Engineer: What is the target, and where does the minibinder sit on it?

Analyst: It is a cohesin domain-containing protein from the Microgenomates group, and the sequence may cover only one domain. The site consists mostly of strands, with a little loop nearby. Every structure and binding outcome here is a computed prediction, with no measurement behind it.

Engineer: The target sequence is: MKKIILLFAFTLLLFHSFTLNQALAKKKIIRRSGSGVVSTGTRLVIKPRLRSDRRALIVNFSNLGVVSSFSYELNYDSNGIPQGVAGTVTPKGEGNTQRELLFGTCSRNVCRYHTGISGMKFVVTSTLKSGLRVRKTFRVRV

The starting binder, 65 residues long, is: MREELARRFPDYEVREYAVRRDGELNVQLQRKEGPPAFLGYSGRRFEEAVRAFERFIRAFERAAA

Folding the sequences together gives this model.
């Protein structure tokens, strides 16, 4: 009798610990409603900002309804060694999305951040539903 | 696909190759020899990852020359 109850309680504790570990890597997608907005523009809205510890670039993309797809490239040097990160997004109906671009790598919840960062350039290329391609460049002082 | 990346980019080690539940591909390459250079890609198509890595590598080699 007691052994069955202990096994059940122990299993519940393990589930709670497991769920905490999953929260660290999730991308957050924030849906934007574009309906009823008068002239929000014909362009993807891009708002990059440094994370408070200056170890990542947080990029909010909104007005996704005007693009068929967009891609981004982040380039920087770390102690003179070039680093590159890219991505492509094909919206499936969401109005907004977010990316967190770490200046470094994470493996098994262990992160190693790059130091001596310079020359950071963030480039977004979008393909509008009209067929027009638009490029925007952001230079980021880290 | 991991094996094809290793074949296409022999100077780079595949540090991560993952397909998430929503179909998103996450790939990381790191240069095997010399100063460590990291290349990352996130998106849905393998061919787009390959093209992004080719662009980065060309740019890195140009800067080193």
């Amino acid at each position: 009798m007691k052994k069955i109850i202990l096994l059940f309680a122990f299993t519940l504790l393990l589930f709670h610990s497991f769920t905490l570990n999953q929260a660290l890597a999730k991308k957050k997608i924030i849906r934007r409603s574009g309906s009823g907005v008068v002239s929000t523009g014909t362009r993807l809205v891009i708002k990059p900002r440094l994370r408070s510890d200056r170890r990542a670039l947080i990029v909010n993309f909104s007005n996704l309804g005007v693009v068929s797809s967009f891609s981004y490239e982040l380039n920087y040097d770390s102690n003179g060694i070039p680093q590159g990160v890219a991505g492509t997004v094909t919206p499936k109906g969401e109005g907004n999305t977010q990316r967190e671009l770490l200046f470094g790598t994470c493996s098994r919840n262990v992160c190693r951040y790059h130091t001596g960062i310079s020359g950071m350039k963030f480039v977004v290329t979008s393909t509008l539903k009209s067929g027009l391609r638009v490029r925007k460049t952001f230079r980021v002082r880290v | 696909m991991r094996e094809e990346l290793a074949r296409r980019f022999p100077d780079y080690e595949v540090r991560e190759y993952a397909v998430r539940r929503d179909g998103e591909l996450n790939v990381q390459l790191q240069r095997k020899e010399g100063p460590p250079a990291f290349l990352g890609y996130s998106g849905r198509r393998f061919e787009e990852a390959v093209r992004a890595f080719e662009r980065f590598i060309r740019a890195f080699e140009r800067a080193a020359a």

How do they meet?

Analyst: The binder's third strand pairs with the target strand running from I81 to T88, through backbone hydrogen bonds from F38, G40 and S42. The loop before it lies against target I81, and the binder's second helix reaches across to target E73 and N75.

Engineer: With that design as the baseline, what does A52K in the binder's second helix do?

Analyst: The mutant underperforms badly in silico, and no reliable complex emerges. A52 only grazes target A86. Lysine is long and charged, so it probably cannot fit where the helix approaches the target strand.

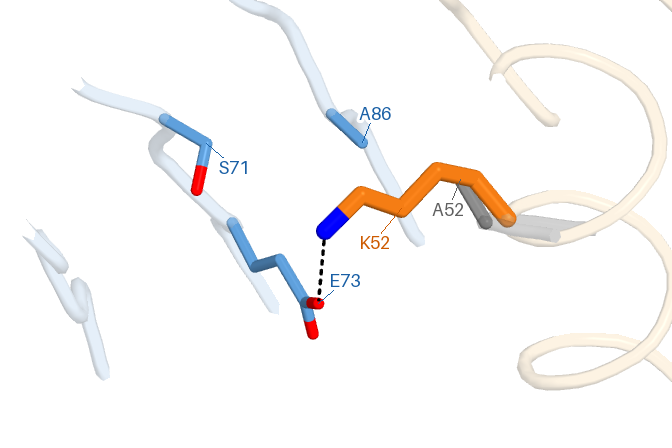
Binder replacement A52K near target S71, E73 and A86, with the old side chain gray, the new one orange and target residues blue, as in all close-ups. Each close-up shows one of several predicted models, with close polar atoms joined by dashes; some don't hold up in repeat predictions, and the text doesn't count them.

Engineer: What about F38I in the third strand, with R55D and F56Y in the helix?

Analyst: They are predicted to impair binding severely, leaving the binder's placement uncertain. In the baseline, F38 rests on target V85 and T105, R55 forms a salt bridge with target E73, and F56 covers E73, N75 and G84 through A86. Aspartate would put a negative charge near E73, a plausible liability, but the replacements cannot be judged separately.

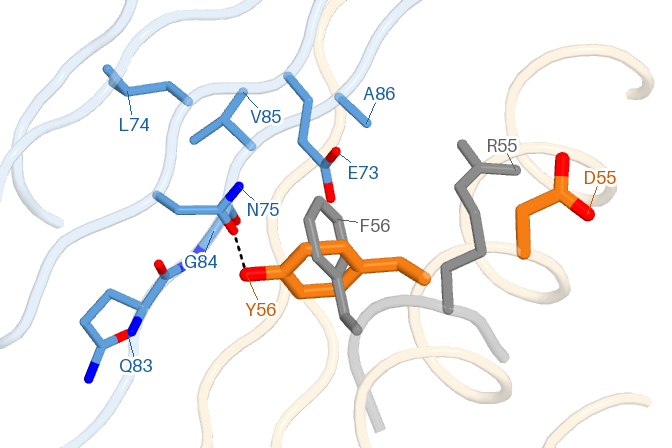
Binder F56Y and R55D with target E73, N75 and Q83 through A86.

Engineer: And Y41Q, in the third strand?

Analyst: The modelled interaction gets much weaker, with no dependable arrangement of the chains. Y41 lies over target A86 and G87 and hydrogen bonds to T88. Glutamine can also form hydrogen bonds, but it lacks the flat ring, which probably matters for covering such small residues.

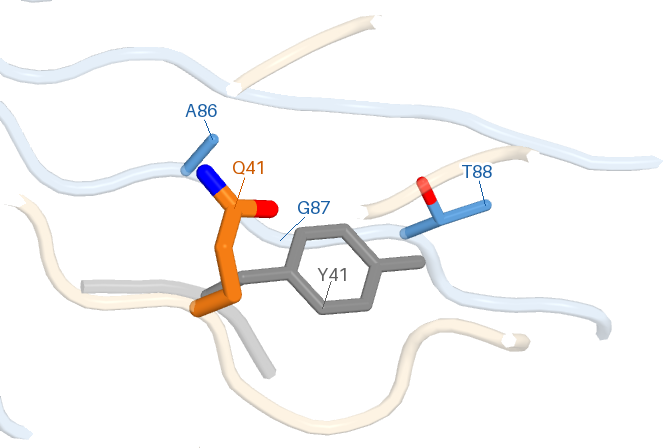
Binder Y41Q overlaid on the earlier design's pose, beside target A86, G87 and T88.

Engineer: How does P35K fare in the loop before that strand?

Analyst: It underperforms in silico. Both proline and lysine touch target I81, so the contacts do not explain the drop. Proline restricts the backbone, and its contribution may be to hold the loop in shape.

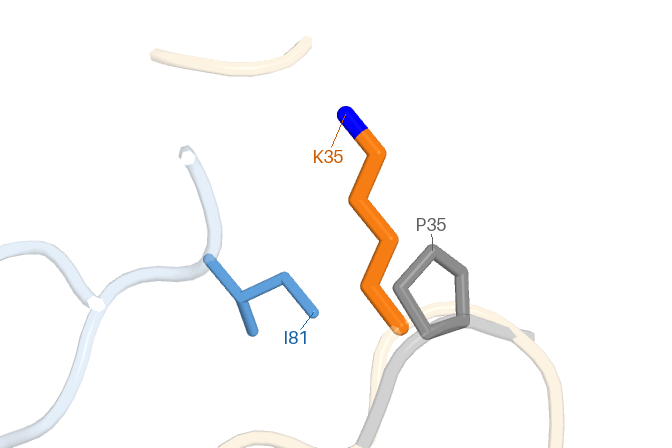
Binder P35K beside target I81.

Engineer: Suppose P36M in the loop, S42I in the strand and R55N in the helix come together.

Analyst: That combination is predicted to impair binding. M36 keeps the backbone hydrogen bond to target Q83 but loses proline's contact with I81, and N55 gives up the salt bridge to E73. I42 preserves the strand pairing with A86 and T88. A new salt bridge joins binder E24 to target R99, apparently without making up for the losses, though no single replacement can be blamed.

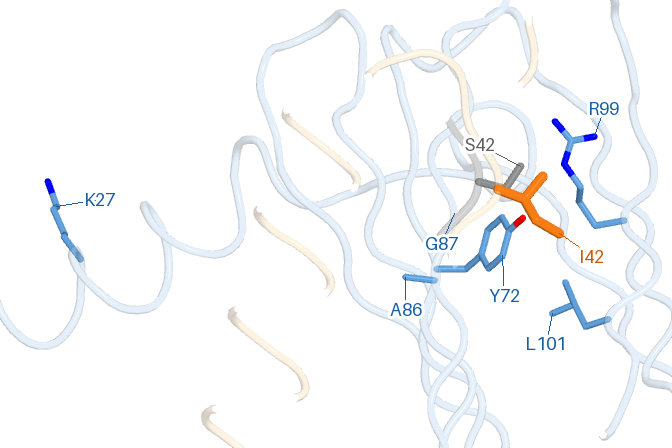
Binder S42I among target Y72, A86, G87, R99 and L101.

Engineer: What happens with F56A alone?

Analyst: The modelled interaction weakens sharply, and the binder finds no trustworthy position. Phenylalanine spans target E73 and N75 on one strand and G84 through A86 on another. Alanine's methyl group likely leaves that space unfilled.

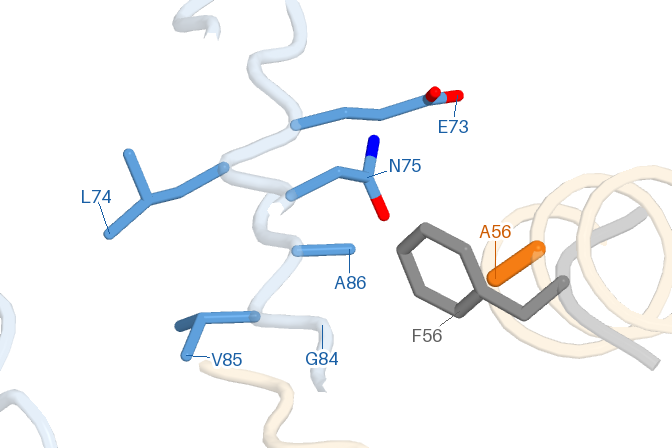
Binder F56A facing target E73, N75 and G84 through A86.

Engineer: Back in the loop, what about P35V?

Analyst: Valine there is predicted to impair binding. It still touches target I81, as proline and lysine do. Since a nonpolar substitute and a charged one both fall short, proline's rigidity looks the likelier explanation.

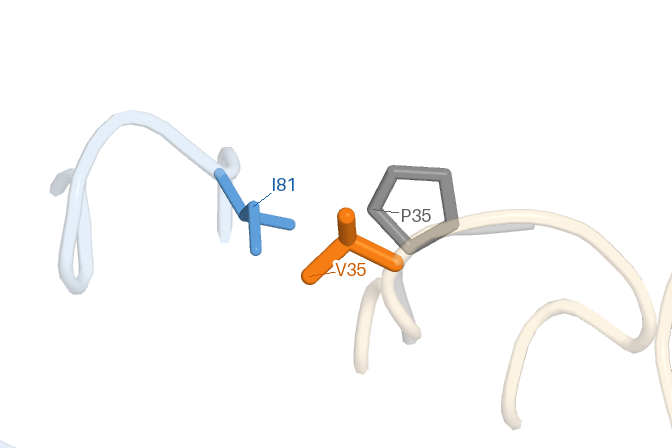
Binder P35V next to target I81.

Engineer: Take Q28L in the second strand, G43Y in the third and F56K in the helix.

Analyst: This mutant underperforms by a wide margin in silico and yields no convincing complex. Q28 and G43 only skim target T105 and T88, respectively. Tyrosine adds considerable bulk where there is no side chain, and lysine brings charge into the space the F56 ring fills. Either could be costly, but their effects are not separated from each other or from Q28L.

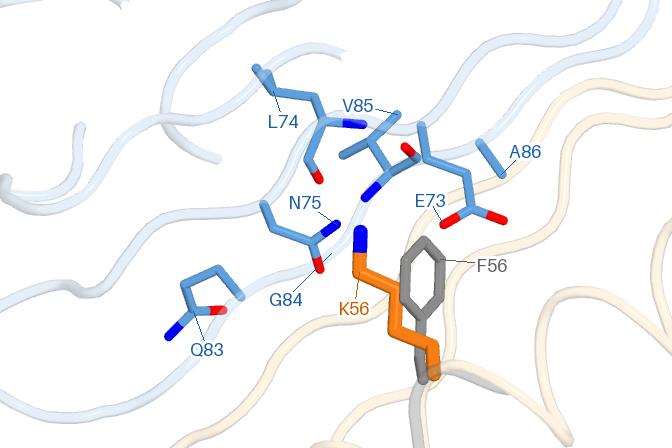
Binder F56K overlaid on the earlier design's pose, near target E73, N75 and Q83 through A86.

Engineer: And F56M?

Analyst: The modelled interaction gets stronger, and this mutant becomes the baseline. Methionine keeps the contacts with target E73, G84, V85 and A86, while the one with N75 disappears. A flexible nonpolar chain may fit this surface more comfortably than a rigid ring, while still filling space that alanine cannot.

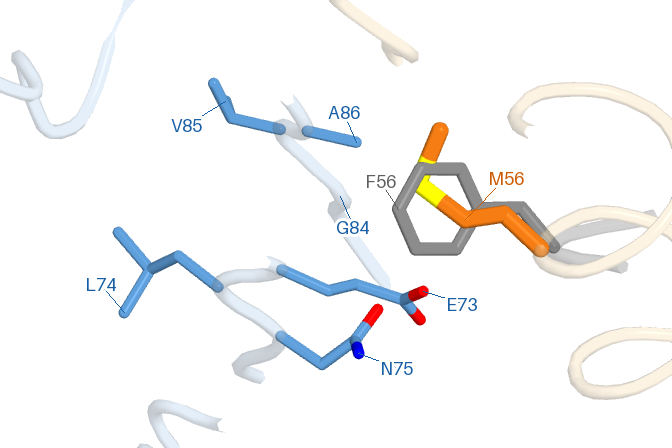
Binder F56M against target E73, N75 and G84 through A86.

Engineer: From there, what do L39E in the strand and R55N and M56F in the helix do?

Analyst: Together they are predicted to impair binding greatly, and the docking becomes unreliable. L39 lightly touches target G84, so glutamate would introduce charge beside the paired strands. The mutant also removes the arginine that bridges to target E73 and undoes the methionine replacement. Earlier designs with F56 or N55 still dock, which makes L39E a suspect, although it is not isolated.

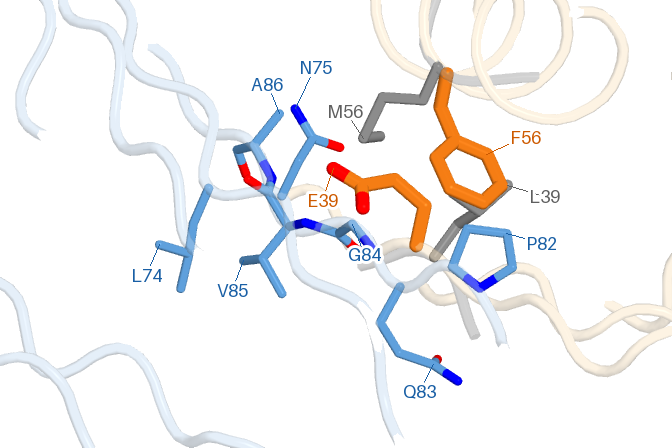
Binder M56F and L39E overlaid on the earlier design's pose, with target N75 and P82 through A86.

Engineer: How does the helix take A52I?

Analyst: It underperforms the baseline in silico. Isoleucine makes fuller contact with target A86 than alanine does, and binder E48 gains a hydrogen bond to T88. However, binder Y41 loses its contacts with A86 and G87. The larger side chain seems to crowd out the ring, which fits the lysine result in suggesting little spare room here.

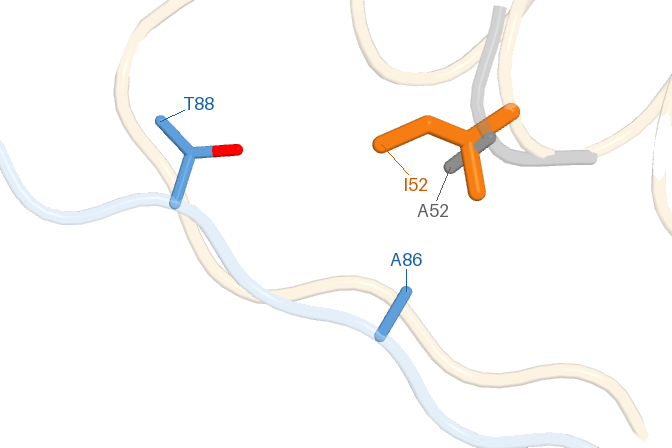
Binder A52I near target A86 and T88.

Engineer: What about A37D in the loop, F38H in the strand and M56K in the helix?

Analyst: The modelled interaction becomes far weaker, with no credible bound arrangement. In the baseline, A37 brushes target I81 through Q83, F38 leans on T105, and M56 covers E73 and G84 through A86. All these positions become more polar, which could make them harder to bury, but their individual costs are unknown.

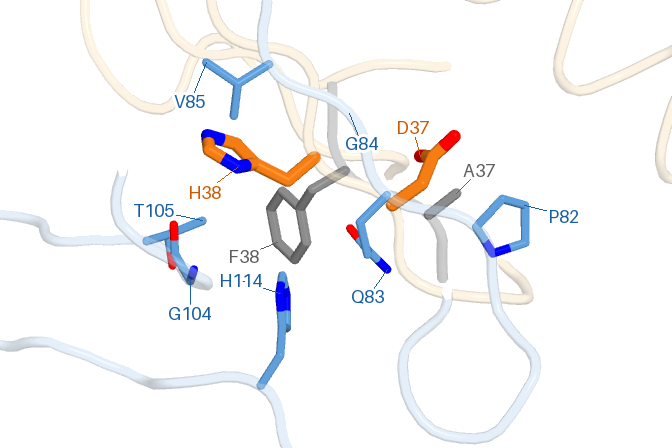
Binder F38H and A37D with target P82 through V85, T105 and H114.

Engineer: Now consider A37E, with E48H and F60Y in the helix.

Analyst: That mutant underperforms heavily in silico, and the binder shifts on the target. E37 settles against target P82, while H48 retains little of glutamate's contact with T88. Y60 keeps the ring's contacts with P82 and Q83 and adds hydrogen bonds to the backbone of Q83 and G84. Those bonds may come at the expense of the original alignment, but the shift cannot be assigned to one replacement.

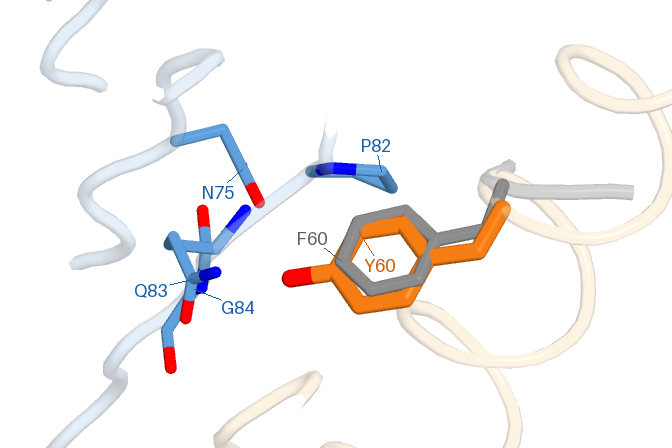
Binder F60Y near target N75, P82, Q83 and G84.

Engineer: What comes of L39I and Y41F in the strand, plus E48D in the helix?

Analyst: The set is predicted to improve binding, and it all carries into the new baseline. I39 touches target G84 as lightly as leucine does, and D48 stays against T88. F41 lacks tyrosine's hydrogen bond to T88 but lies across A86, G87 and T88, so the hydroxyl is dispensable in this setting. Isoleucine's preference for strands might also help, though the credit belongs to the group.

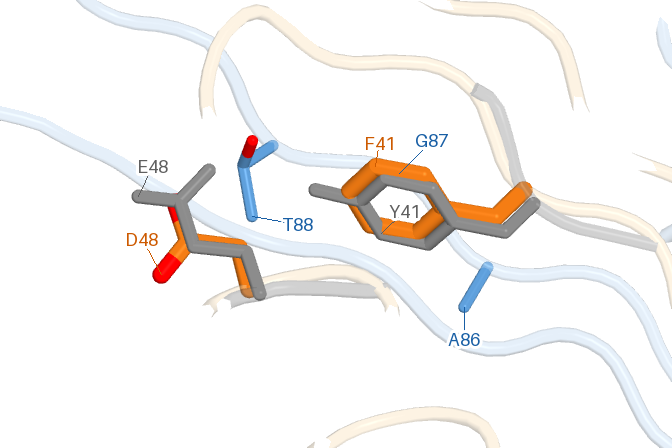
Binder Y41F and E48D beside target A86, G87 and T88.

Engineer: And A37T on its own?

Analyst: It outperforms the baseline in silico and takes its place. Where alanine only brushes target I81 through Q83, threonine hydrogen bonds to the backbone of P82. Binder I39 also settles onto G84. A small polar side chain seems well suited to securing this end of the strand pairing.

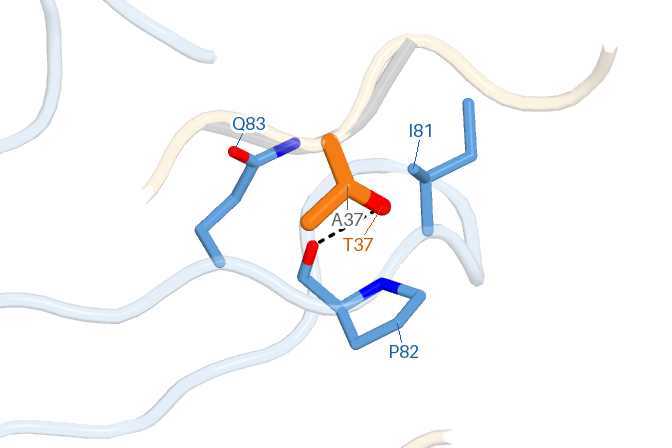
Binder A37T alongside target I81, P82 and Q83.

Engineer: What does I39R do in the strand?

Analyst: It is predicted to impair binding substantially. Arginine hydrogen bonds to the backbone of target P82, and binder M56 gains contact with V85 and A86, but isoleucine's contact with G84 is lost. Placing a long charged group where a compact nonpolar one fits probably costs more than the new contacts return.

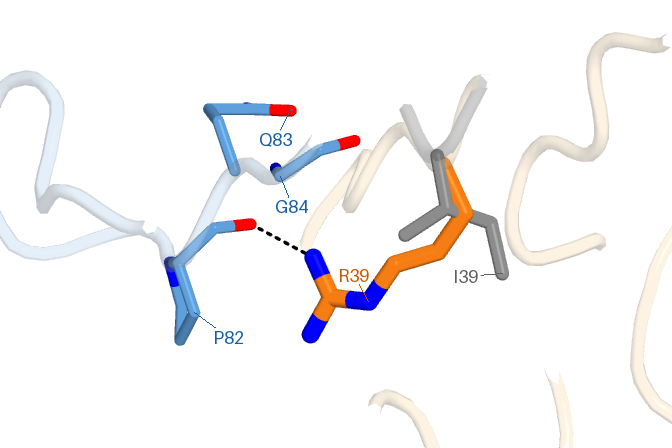
Binder I39R near target P82, Q83 and G84.

Engineer: And S42Q, farther along that strand?

Analyst: The modelled interaction is essentially unchanged, so the baseline keeps serine. Glutamine preserves the backbone bonds with target A86 and T88 and adds a hydrogen bond to Y72, while binder I39 loses contact with G84. The gain and loss may offset each other.

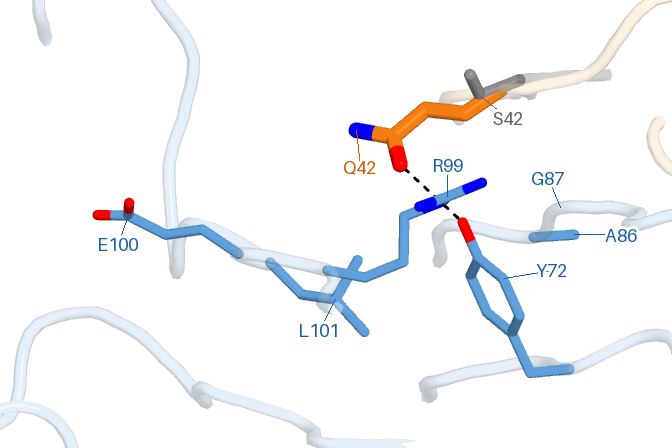
Binder S42Q among target Y72, A86, G87, R99 and L101.

Engineer: Which design comes out best overall?

Analyst: The one carrying A37T, L39I, Y41F, E48D and F56M. It far outperforms the starting binder in silico, and its interface is modelled with confidence.

Its sequence is: MREELARRFPDYEVREYAVRRDGELNVQLQRKEGPPTFIGFSGRRFEDAVRAFERMIRAFERAAA

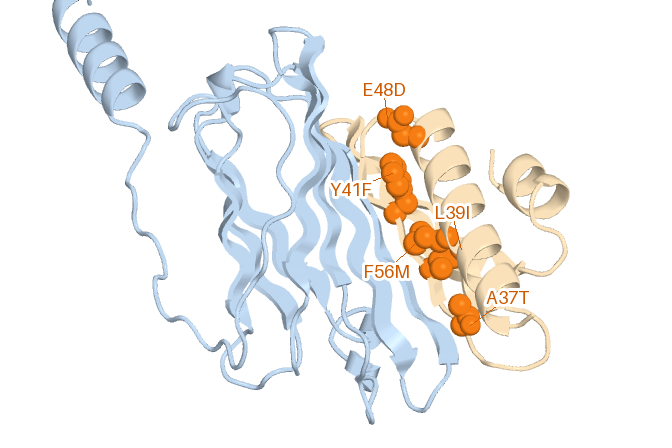
The final complex, with the target pale blue, the binder pale orange and side chains that differ from the start as orange spheres.

Engineer: So what does this target want from a binder?

Analyst: The predictions favor a strand that pairs through binder F38, G40 and S42 with target Q83, G84, A86 and T88. Around it they favor an aromatic ring at binder position 41 over target A86 through T88, a compact nonpolar residue at 39, threonine at 37 for the P82 backbone, and proline at 35 beside I81. In the helix, they favor a small residue at 52 and methionine at 56, against target E73 and G84.

The best design also keeps binder P36 on target I81, F38 on T105, F60 on P82 and Q83, and R55 bridged to E73, although these are only ever replaced in combinations. Binder R44 sits near the like-charged target K92, a possible repulsion that remains untested.

The predictions argue against bulk at binder position 52, alanine at 56, losing the ring at 41 or the proline at 35, and charge at 39. An added hydrogen bond is not enough for a predicted gain, particularly when a close nonpolar contact is lost along the way.